The target was large ribosomal subunit protein uL24, from bacteria.

Target sequence: MNSMNIKKGDKVKVLSGKDKGKEGTVLRSFPQKQRVAVEKVNMIKKALRPTQQNPQGGISTMEAPIHVSNVMLVCPACKQATRVSKRVNDEGKKVRVCKKCGKDID

Starting minibinder sequence: DEEEEKELKEFIKYLKEEAKKEKGYPLMLFYLWISVSYAQLNDDEKEIEYYKKAMKLVKRFLYEEPGMLPEERREYYRKMYEIYKRVFLGE

A model of the two together, with the target as the first chain:
Amino acid sequence: MNSMNIKKGDKVKVLSGKDKGKEGTVLRSFPQKQRVAVEKVNMIKKALRPTQQNPQGGISTMEAPIHVSNVMLVCPACKQATRVSKRVNDEGKKVRVCKKCGKDID
Amino acid sequence: DEEEEKELKEFIKYLKEEAKKEKGYPLMLFYLWISVSYAQLNDDEKEIEYYKKAMKLVKRFLYEEPGMLPEERREYYRKMYEIYKRVFLGE
Repeated sequence: MNSMNIKKGDKVKVLSGKDKGKEGTVLRSFPQKQRVAVEKVNMIKKALRPTQQNPQGGISTMEAPIHVSNVMLVCPACKQATRVSKRVNDEGKKVRVCKKCGKDID
Repeated sequence: DEEEEKELKEFIKYLKEEAKKEKGYPLMLFYLWISVSYAQLNDDEKEIEYYKKAMKLVKRFLYEEPGMLPEERREYYRKMYEIYKRVFLGE
């Protein structure tokens, strides 16, 4: 099953790698591949080649998607990195629940 | 390394299929993600191809359709396009 608890717009904290400890907003989730693109996280520098017209070249950076195992949701209510659970609300819809403070995230 | 390269190629294929379903700002992002993924594979030709596709949309959204870009990221894309002009257009 390709389910994922992180959605576009969520604030997440990076758990490992070169960006450990950074927080950012999810730009896009890729549930089928368990990856997310997070604003200002995993910036890949492109070494644009020097030319005679621009001998110094240039560097562009952009957010490359990272695997969801490297991030954790930051609860908007309690502001802590947390795991989530699911419950069914009064409308019969599944919502995410912060395991640290117990409040609904959705 | 070989397993990581295979996974990245499969991710690129996935991104291309998803890009077909998108328009506007999301499509621009998919072109950028495809481009950077090819950079990770050291495929300069395809990296540049998709970067140029993205820059056409960046230019349009900066100067012709300003409501298309998130305001908080507008300066980021403007700087990216200035670098593109300098490197690829000789401006």

All structures and binding outcomes described here are computed predictions, unsupported by experimental measurement.

## Variant 1: p.Val36Arg

Relative to the starting design, the first incumbent, p.Val36Arg made the predicted interaction with the target weaker. Val36, in binder helix 2, had rested against target Ile44, Met62 and Ala64. The arginine variant could not be placed reliably, plausibly because a long, charged side chain suited this nonpolar patch poorly. The change was dropped.

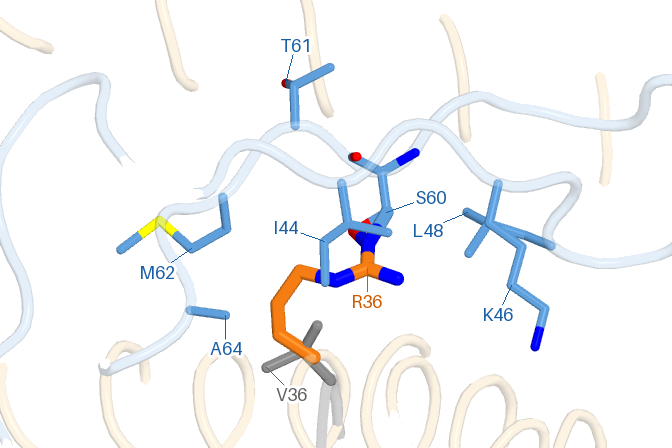
The p.Val36Arg site, with the old side chain in gray, the new one in orange and target residues, including Ile44, Met62 and Ala64, in blue. The close-ups each come from a single predicted structure, whose polar contacts are dashed; the text follows the consensus of the predictions, so the two can differ.

## Variant 2: p.Glu18Asn

Introducing p.Glu18Asn gave no appreciable shift in predicted binding. Glu18, in binder helix 1, had only grazed target Arg28, and asparagine made no lasting contact, so there was apparently little to lose. Elsewhere, binder Tyr51 and Ile83 met target Ile59, and Ile83 left target Gly58. Glu18 was kept.

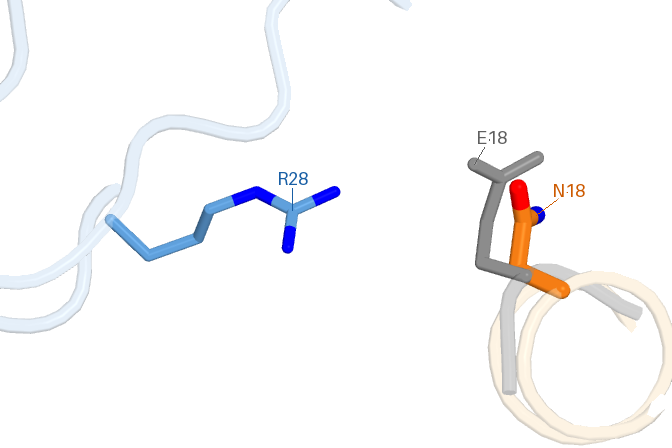
The p.Glu18Asn site with target Arg28.

## Variant 3: p.Phe11Tyr

All told, the p.Phe11Tyr variant was predicted to bind the target far more weakly. Phe11, in binder helix 1, had nestled among target Phe30, Lys33, Arg35 and Pro65, and with tyrosine no dependable binding arrangement emerged. Tyrosine adds only a hydroxyl, which suggested that the site lacked either room or a hydrogen-bonding partner for it. Phe11 was kept.

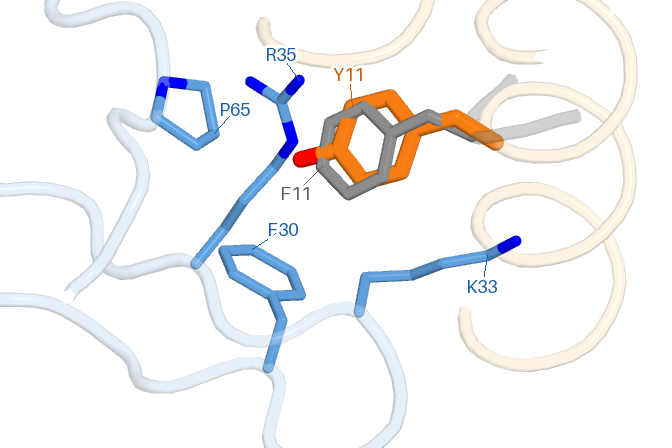
The p.Phe11Tyr site with target Phe30, Lys33, Arg35 and Pro65.

## Variant 4: p.Arg73His and p.Arg86Tyr

The binder with p.Arg73His and p.Arg86Tyr was expected to bind less avidly than the incumbent. In binder helix 4, Arg73 had formed a salt bridge with target Glu63, and Arg86 had leaned on target Asn54. The new complex was too uncertain to assign contacts. A shorter, mostly neutral histidine may have forfeited the bridge, but the changes were not separated, and neither was adopted.

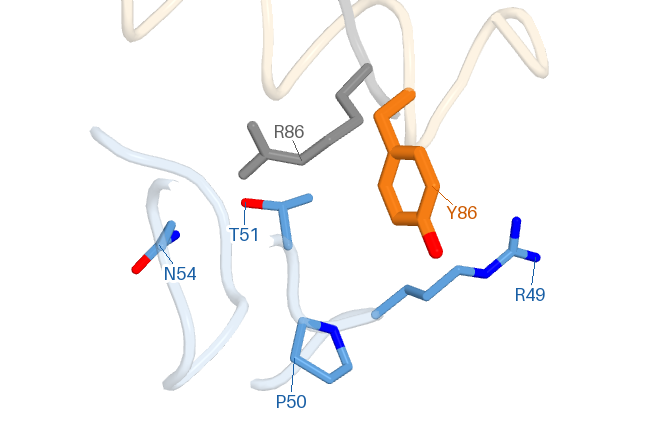
The p.Arg86Tyr site with target Arg49, Pro50, Thr51 and Asn54.

## Variant 5: p.Leu32Gln

Relative to the incumbent, p.Leu32Gln made the modelled interaction neither clearly stronger nor weaker. Leu32, in binder helix 2, had lain against target Met62, and glutamine did the same. Its methylene groups probably sufficed for this contact despite the polar tip. The change was not carried forward.

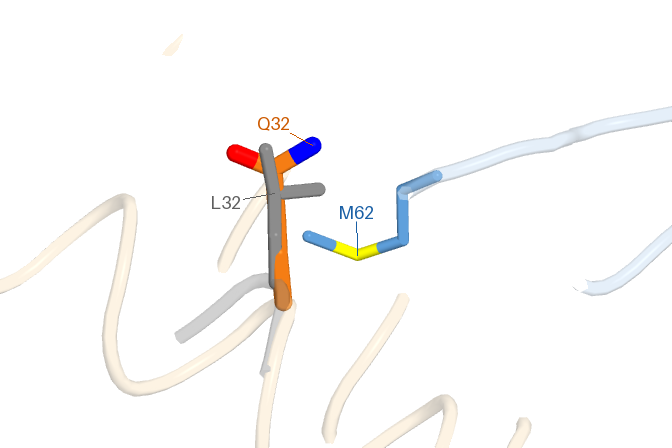
The p.Leu32Gln site with target Met62.

## Variant 6: p.Ile48Val

Introducing p.Ile48Val left predicted binding about where it was. Ile48, in binder helix 3, had only brushed target Arg49, and the smaller valine had no persistent partner on the target. This was consistent with a peripheral position, and the incumbent stood.

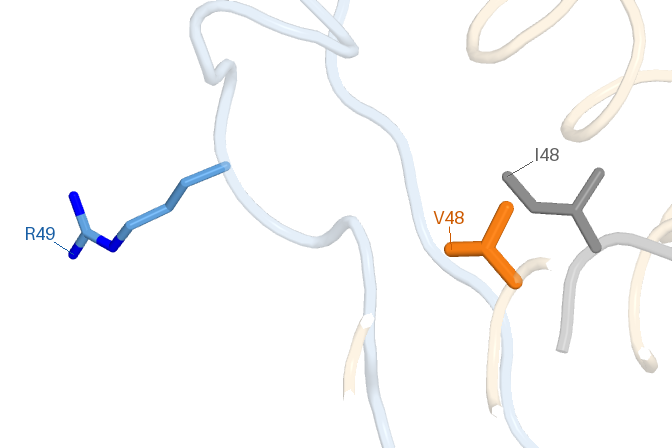
The p.Ile48Val site with target Arg49.

## Variant 7: p.Glu72His

Overall, the p.Glu72His variant was computed to bind the target far more strongly. Glu72, in binder helix 4, had made no stable target contact, whereas histidine hydrogen-bonded to target Glu39. The change probably both relieved repulsion between carboxylates and supplied a donor.

Elsewhere, target Lys46 exchanged its hydrogen bond with binder Ser35 for one with binder Asn42 and gained a salt bridge to binder Asp44. Binder Tyr76 settled against target Met43, while binder Ile83 left target Gly58. This variant became the incumbent.

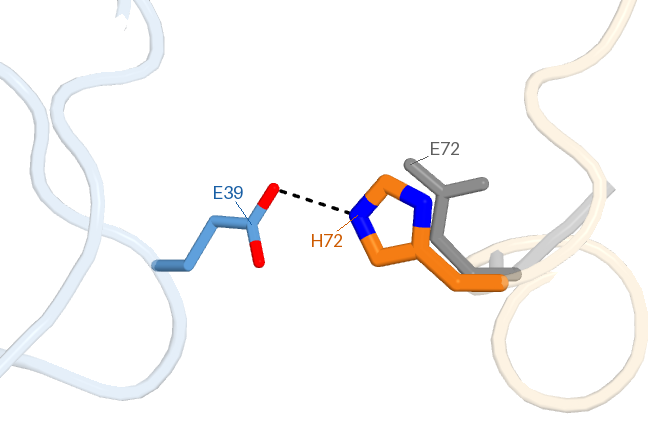
The p.Glu72His site with target Glu39.

## Variant 8: p.Arg73Lys and p.Val87Phe

The binder with p.Arg73Lys and p.Val87Phe was expected to bind far less avidly than the incumbent. Binder Arg73 had lain along target Leu27 and Glu39 while pairing with Glu63, but lysine sustained none of this. Further along helix 4, Phe87 kept valine's contact with target Gly58 and added Gly57.

The links from binder Glu22, Asn42 and His72 to target Arg28, Lys46 and Glu39, respectively, also disappeared. Positive charge alone may not have replaced arginine's reach and broad guanidinium group, although the phenylalanine could have contributed. Both changes were dropped.

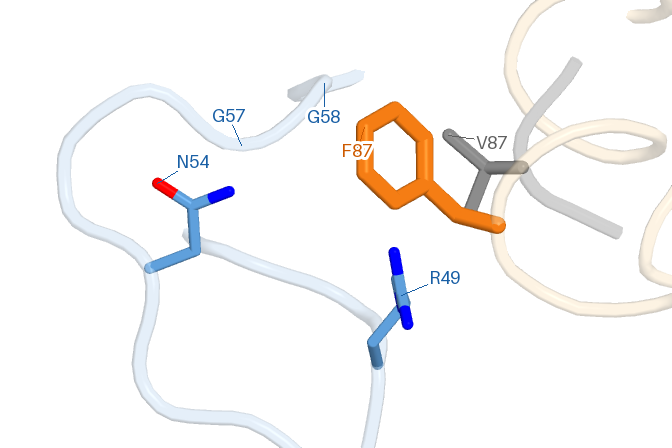
The p.Val87Phe site with target Arg49, Asn54, Gly57 and Gly58.

## Variant 9: p.Arg86Lys

Compared with the incumbent, p.Arg86Lys left the predicted interaction essentially unaltered. Arg86, late in binder helix 4, had no consistent target contact in the incumbent, and lysine merely skimmed target Asn54. The hydrogen bond from binder Asn42 to target Lys46 vanished at no evident cost. The change was not adopted.

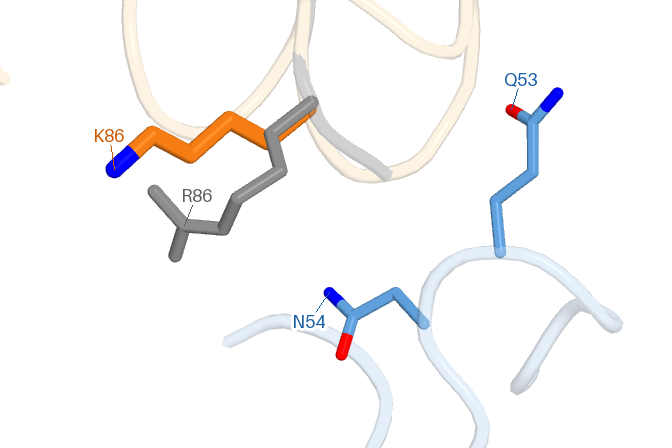
The p.Arg86Lys site with target Gln53 and Asn54.

## Variant 10: p.Phe30Leu and p.Trp33Phe

Introducing p.Phe30Leu and p.Trp33Phe gave an improvement in predicted binding. In helix 2, binder Phe30 had contacted target Arg28 and Phe30, and leucine retained only the latter. Binder Phe33 preserved tryptophan's packing against target Arg28, Phe30, Ala37, Met62 and Pro65, but could not donate its hydrogen bond to the backbone of target Glu63.

Binder Val87 gained contact with target Leu48, while binder Glu22 and Asn42 lost their links to target Arg28 and Lys46. The smaller hydrophobic side chains may have fitted more comfortably, though the contacts did not clearly explain the gain. Both changes entered the incumbent.

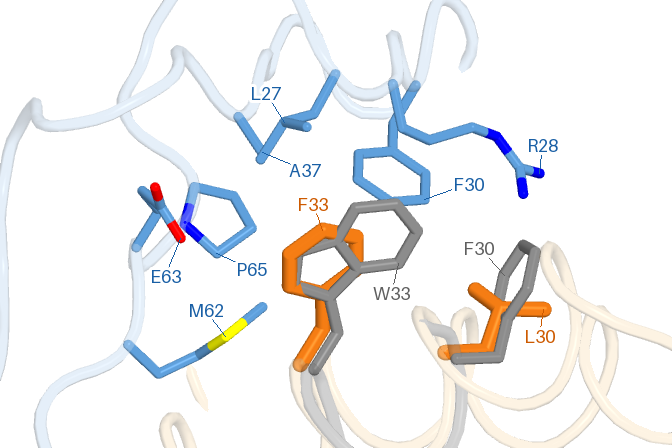
The p.Trp33Phe and p.Phe30Leu sites with target residues including Arg28, Phe30, Ala37, Met62 and Pro65.

## Variant 11: p.Phe11Tyr and p.Arg86Tyr

All told, the variant with p.Phe11Tyr and p.Arg86Tyr was predicted to bind far more weakly. Binder Tyr11 made only glancing contact with target Phe30, Lys33, Arg35 and Pro65, where phenylalanine had sat closely. Binder Tyr86 engaged target Asn54 more fully than arginine had, binder Glu22 and Leu30 gained contacts with target Arg28, and binder Ala39 met target Lys46. Given variant 3, the hydroxyl at position 11 was the likelier cause. Neither change was kept.

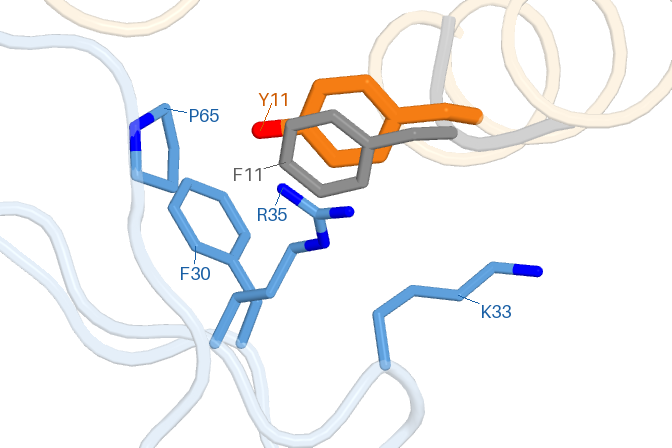
The p.Phe11Tyr site with target Phe30, Lys33, Arg35 and Pro65.

## Variant 12: p.Tyr14Thr and p.Ile83Val

The binder with p.Tyr14Thr and p.Ile83Val was expected to bind less avidly than the incumbent. Tyr14, in binder helix 1, had spanned target Phe30, Gln32 and Lys33, whereas threonine reached only Lys33. Binder position 83 stayed in marginal contact around target Leu48 and Ile59, and binder His72 added packing against target Glu39. Loss of the aromatic surface was the more plausible explanation, though it was not tested alone. The incumbent stood.

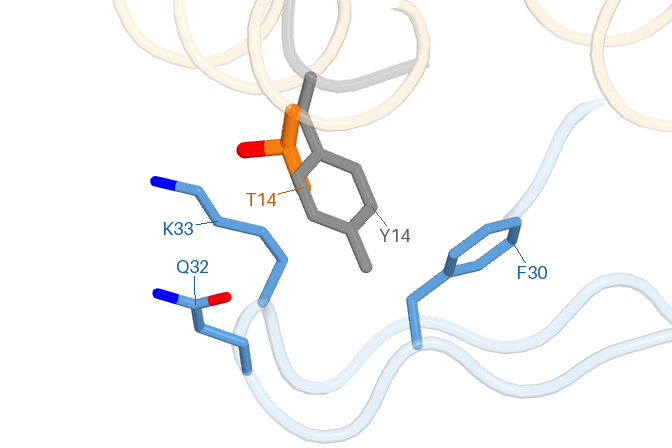
The p.Tyr14Thr site with target Phe30, Gln32 and Lys33.

## Variant 13: p.Tyr51Phe and p.Arg86His

Relative to the incumbent, p.Tyr51Phe with p.Arg86His made the computed interaction neither noticeably stronger nor weaker. Tyr51, in binder helix 3, had rested on target Lys46 and Leu48, while phenylalanine only grazed target Ser60. Binder His86, like arginine, hardly reached target Asn54. Binder Glu47 lost its salt bridge to target Lys46, and binder His72 gained packing with target Glu39. The lost contacts seemed dispensable in this setting, and neither change was adopted.

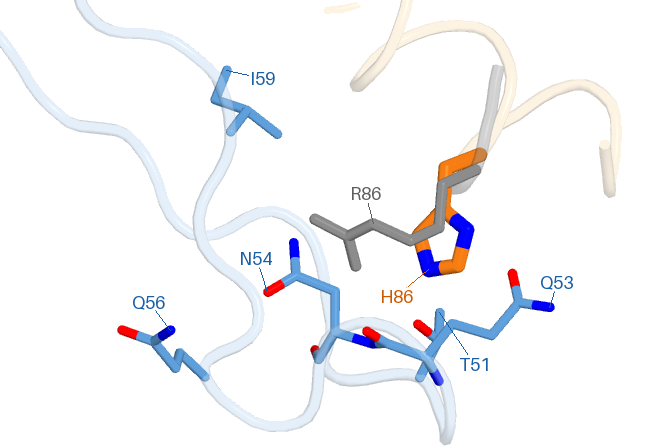
The p.Arg86His site with target residues including Gln53, Asn54 and Gln56.

## Variant 14: p.Glu47Asp and p.Arg86Pro

Introducing p.Glu47Asp and p.Arg86Pro yielded an improvement in modelled binding. Asp47, in binder helix 3, maintained glutamate's packing and salt bridge with target Lys46, and binder Pro86 gave up a faint contact with target Asn54. These contacts did not account for the gain. A shorter acid may have formed the bridge with less loss of flexibility, or proline may have altered the end of helix 4. Both changes were carried forward.

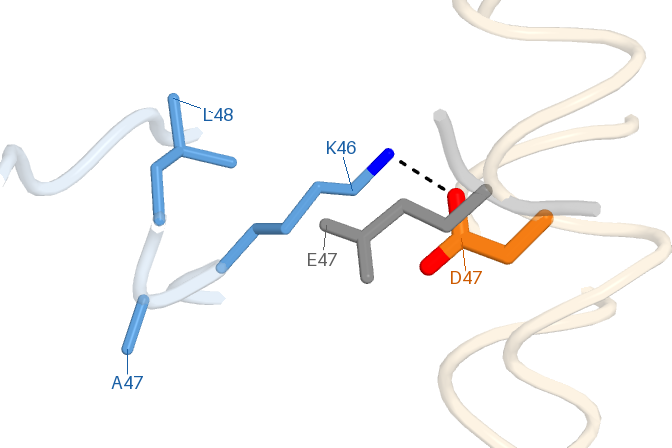
The p.Glu47Asp site with target Lys46, Ala47 and Leu48.

## Variant 15: p.Tyr25Trp and p.Arg73Gln

Taken as a whole, the variant with p.Tyr25Trp and p.Arg73Gln was predicted to bind far more weakly. Tyr25, in binder helix 2, had scarcely met target Leu27, and tryptophan found no steady partner. Binder Gln73 lost arginine's salt bridge to target Glu63 and its packing with Glu39, keeping just a trace of contact with Leu27.

Binder Glu18, His72 and Tyr76 also lost interactions with target Arg28, Glu39 and Met43, respectively. Removing a cation from this acidic patch was the probable, though not isolated, cause. Both changes were dropped.

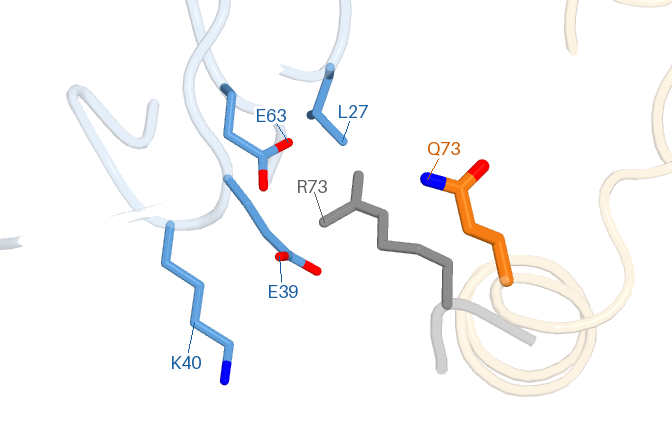
The p.Arg73Gln site with target Leu27, Glu39, Lys40 and Glu63.

## Variant 16: p.Asp47Trp and p.Ile83Met

The binder with p.Asp47Trp and p.Ile83Met was expected to bind about as avidly as the incumbent. Binder Trp47 gave up the salt bridge to target Lys46 but spread across Lys46, Leu48 and Ser60. Binder Met83 kept contact with target Gly58 and lost Ile59. Target Lys46 paired with binder Asp44 instead and lost its hydrogen bond to binder Ser35. The wider packing and substitute bridge may have offset the losses. The incumbent was retained.

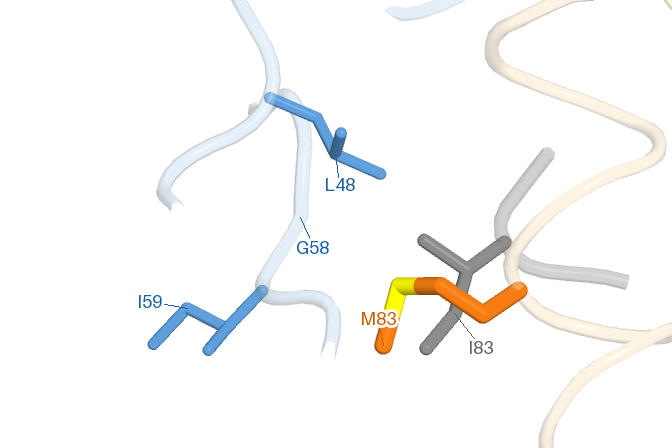
The p.Ile83Met site with target Leu48, Gly58 and Ile59.

## Variant 17: p.Val36Leu and p.Arg73Ala

Relative to the incumbent, p.Val36Leu with p.Arg73Ala made the predicted interaction far weaker. Binder Val36 had fitted against target Ile44, Met62 and Ala64, and binder Arg73 had engaged target Leu27, Glu39 and Glu63. No trustworthy placement was obtained for the variant. Leucine may have crowded its site, and alanine could not supply a salt bridge, so either or both could have been responsible. Neither was kept.

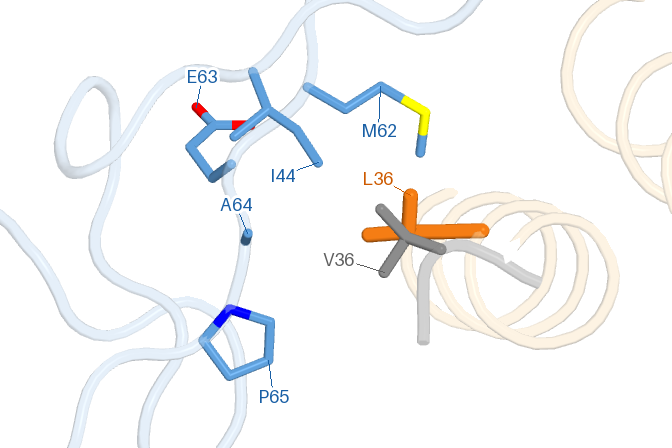
The p.Val36Leu site with target residues including Ile44, Met62 and Ala64.

## Variant 18: p.Val36Leu and p.Tyr51Phe

Introducing p.Val36Leu and p.Tyr51Phe produced a large decline in predicted binding. Binder Leu36 still met target Ile44, Met62 and Ala64. Binder Phe51 lost the hydrogen bond to target Ser60, kept Lys46 and added Leu48. Binder Leu30, Phe33 and Tyr76 parted from target Phe30, Met62 and Met43, respectively, while binder Glu22 and Leu30 engaged target Arg28.

Because p.Tyr51Phe had been tolerated in variant 13, the bulkier leucine had probably pushed neighbouring surfaces apart. Both changes were dropped.

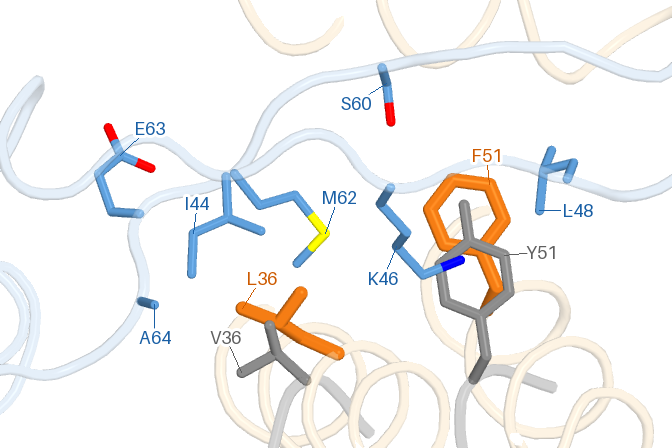
The p.Val36Leu and p.Tyr51Phe sites with target residues including Ile44, Lys46, Leu48, Ser60, Met62 and Ala64.

## Final design and target preferences

Variant 14 was the best overall, carrying p.Phe30Leu, p.Trp33Phe, p.Glu47Asp, p.Glu72His and p.Arg86Pro. It ranked far above the starting design in predicted binding, and its interface was modelled with confidence.

Final sequence: DEEEEKELKEFIKYLKEEAKKEKGYPLMLLYLFISVSYAQLNDDEKDIEYYKKAMKLVKRFLYEEPGMLPEHRREYYRKMYEIYKPVFLGE

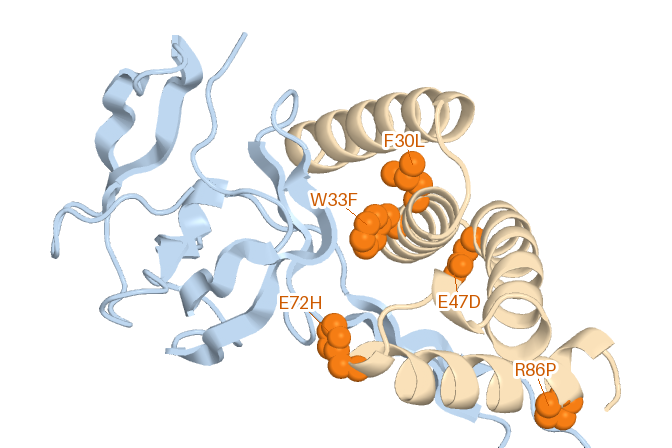
The whole final complex, with the target in pale blue, the binder in pale orange and side chains that differ from the start as orange spheres.

The predictions favored a closely fitted hydrophobic centre. Binder Phe11, Tyr14, Leu15, Leu30 and Phe33 gathered around target Phe30, with phenylalanine preferred at 11, probably a large ring at 14, and the smaller pair at 30 and 33. Compact binder Val36 suited target Ile44, Met62 and Ala64.

Around this centre, they favored complementary polar groups: binder His72 as a hydrogen-bond partner for target Glu39, and binder Arg73 as the cation for target Glu63. Binder Ser35, Asp47 and Tyr51 surrounded target Lys46, although positions 47 and 51 accepted alternatives, as did 32, 48 and 86.

The predictions disfavored tyrosine at binder position 11, larger or charged side chains at 36, and glutamate at 72. Every variant that replaced Arg73 also fared worse, even with lysine, although each carried a second change.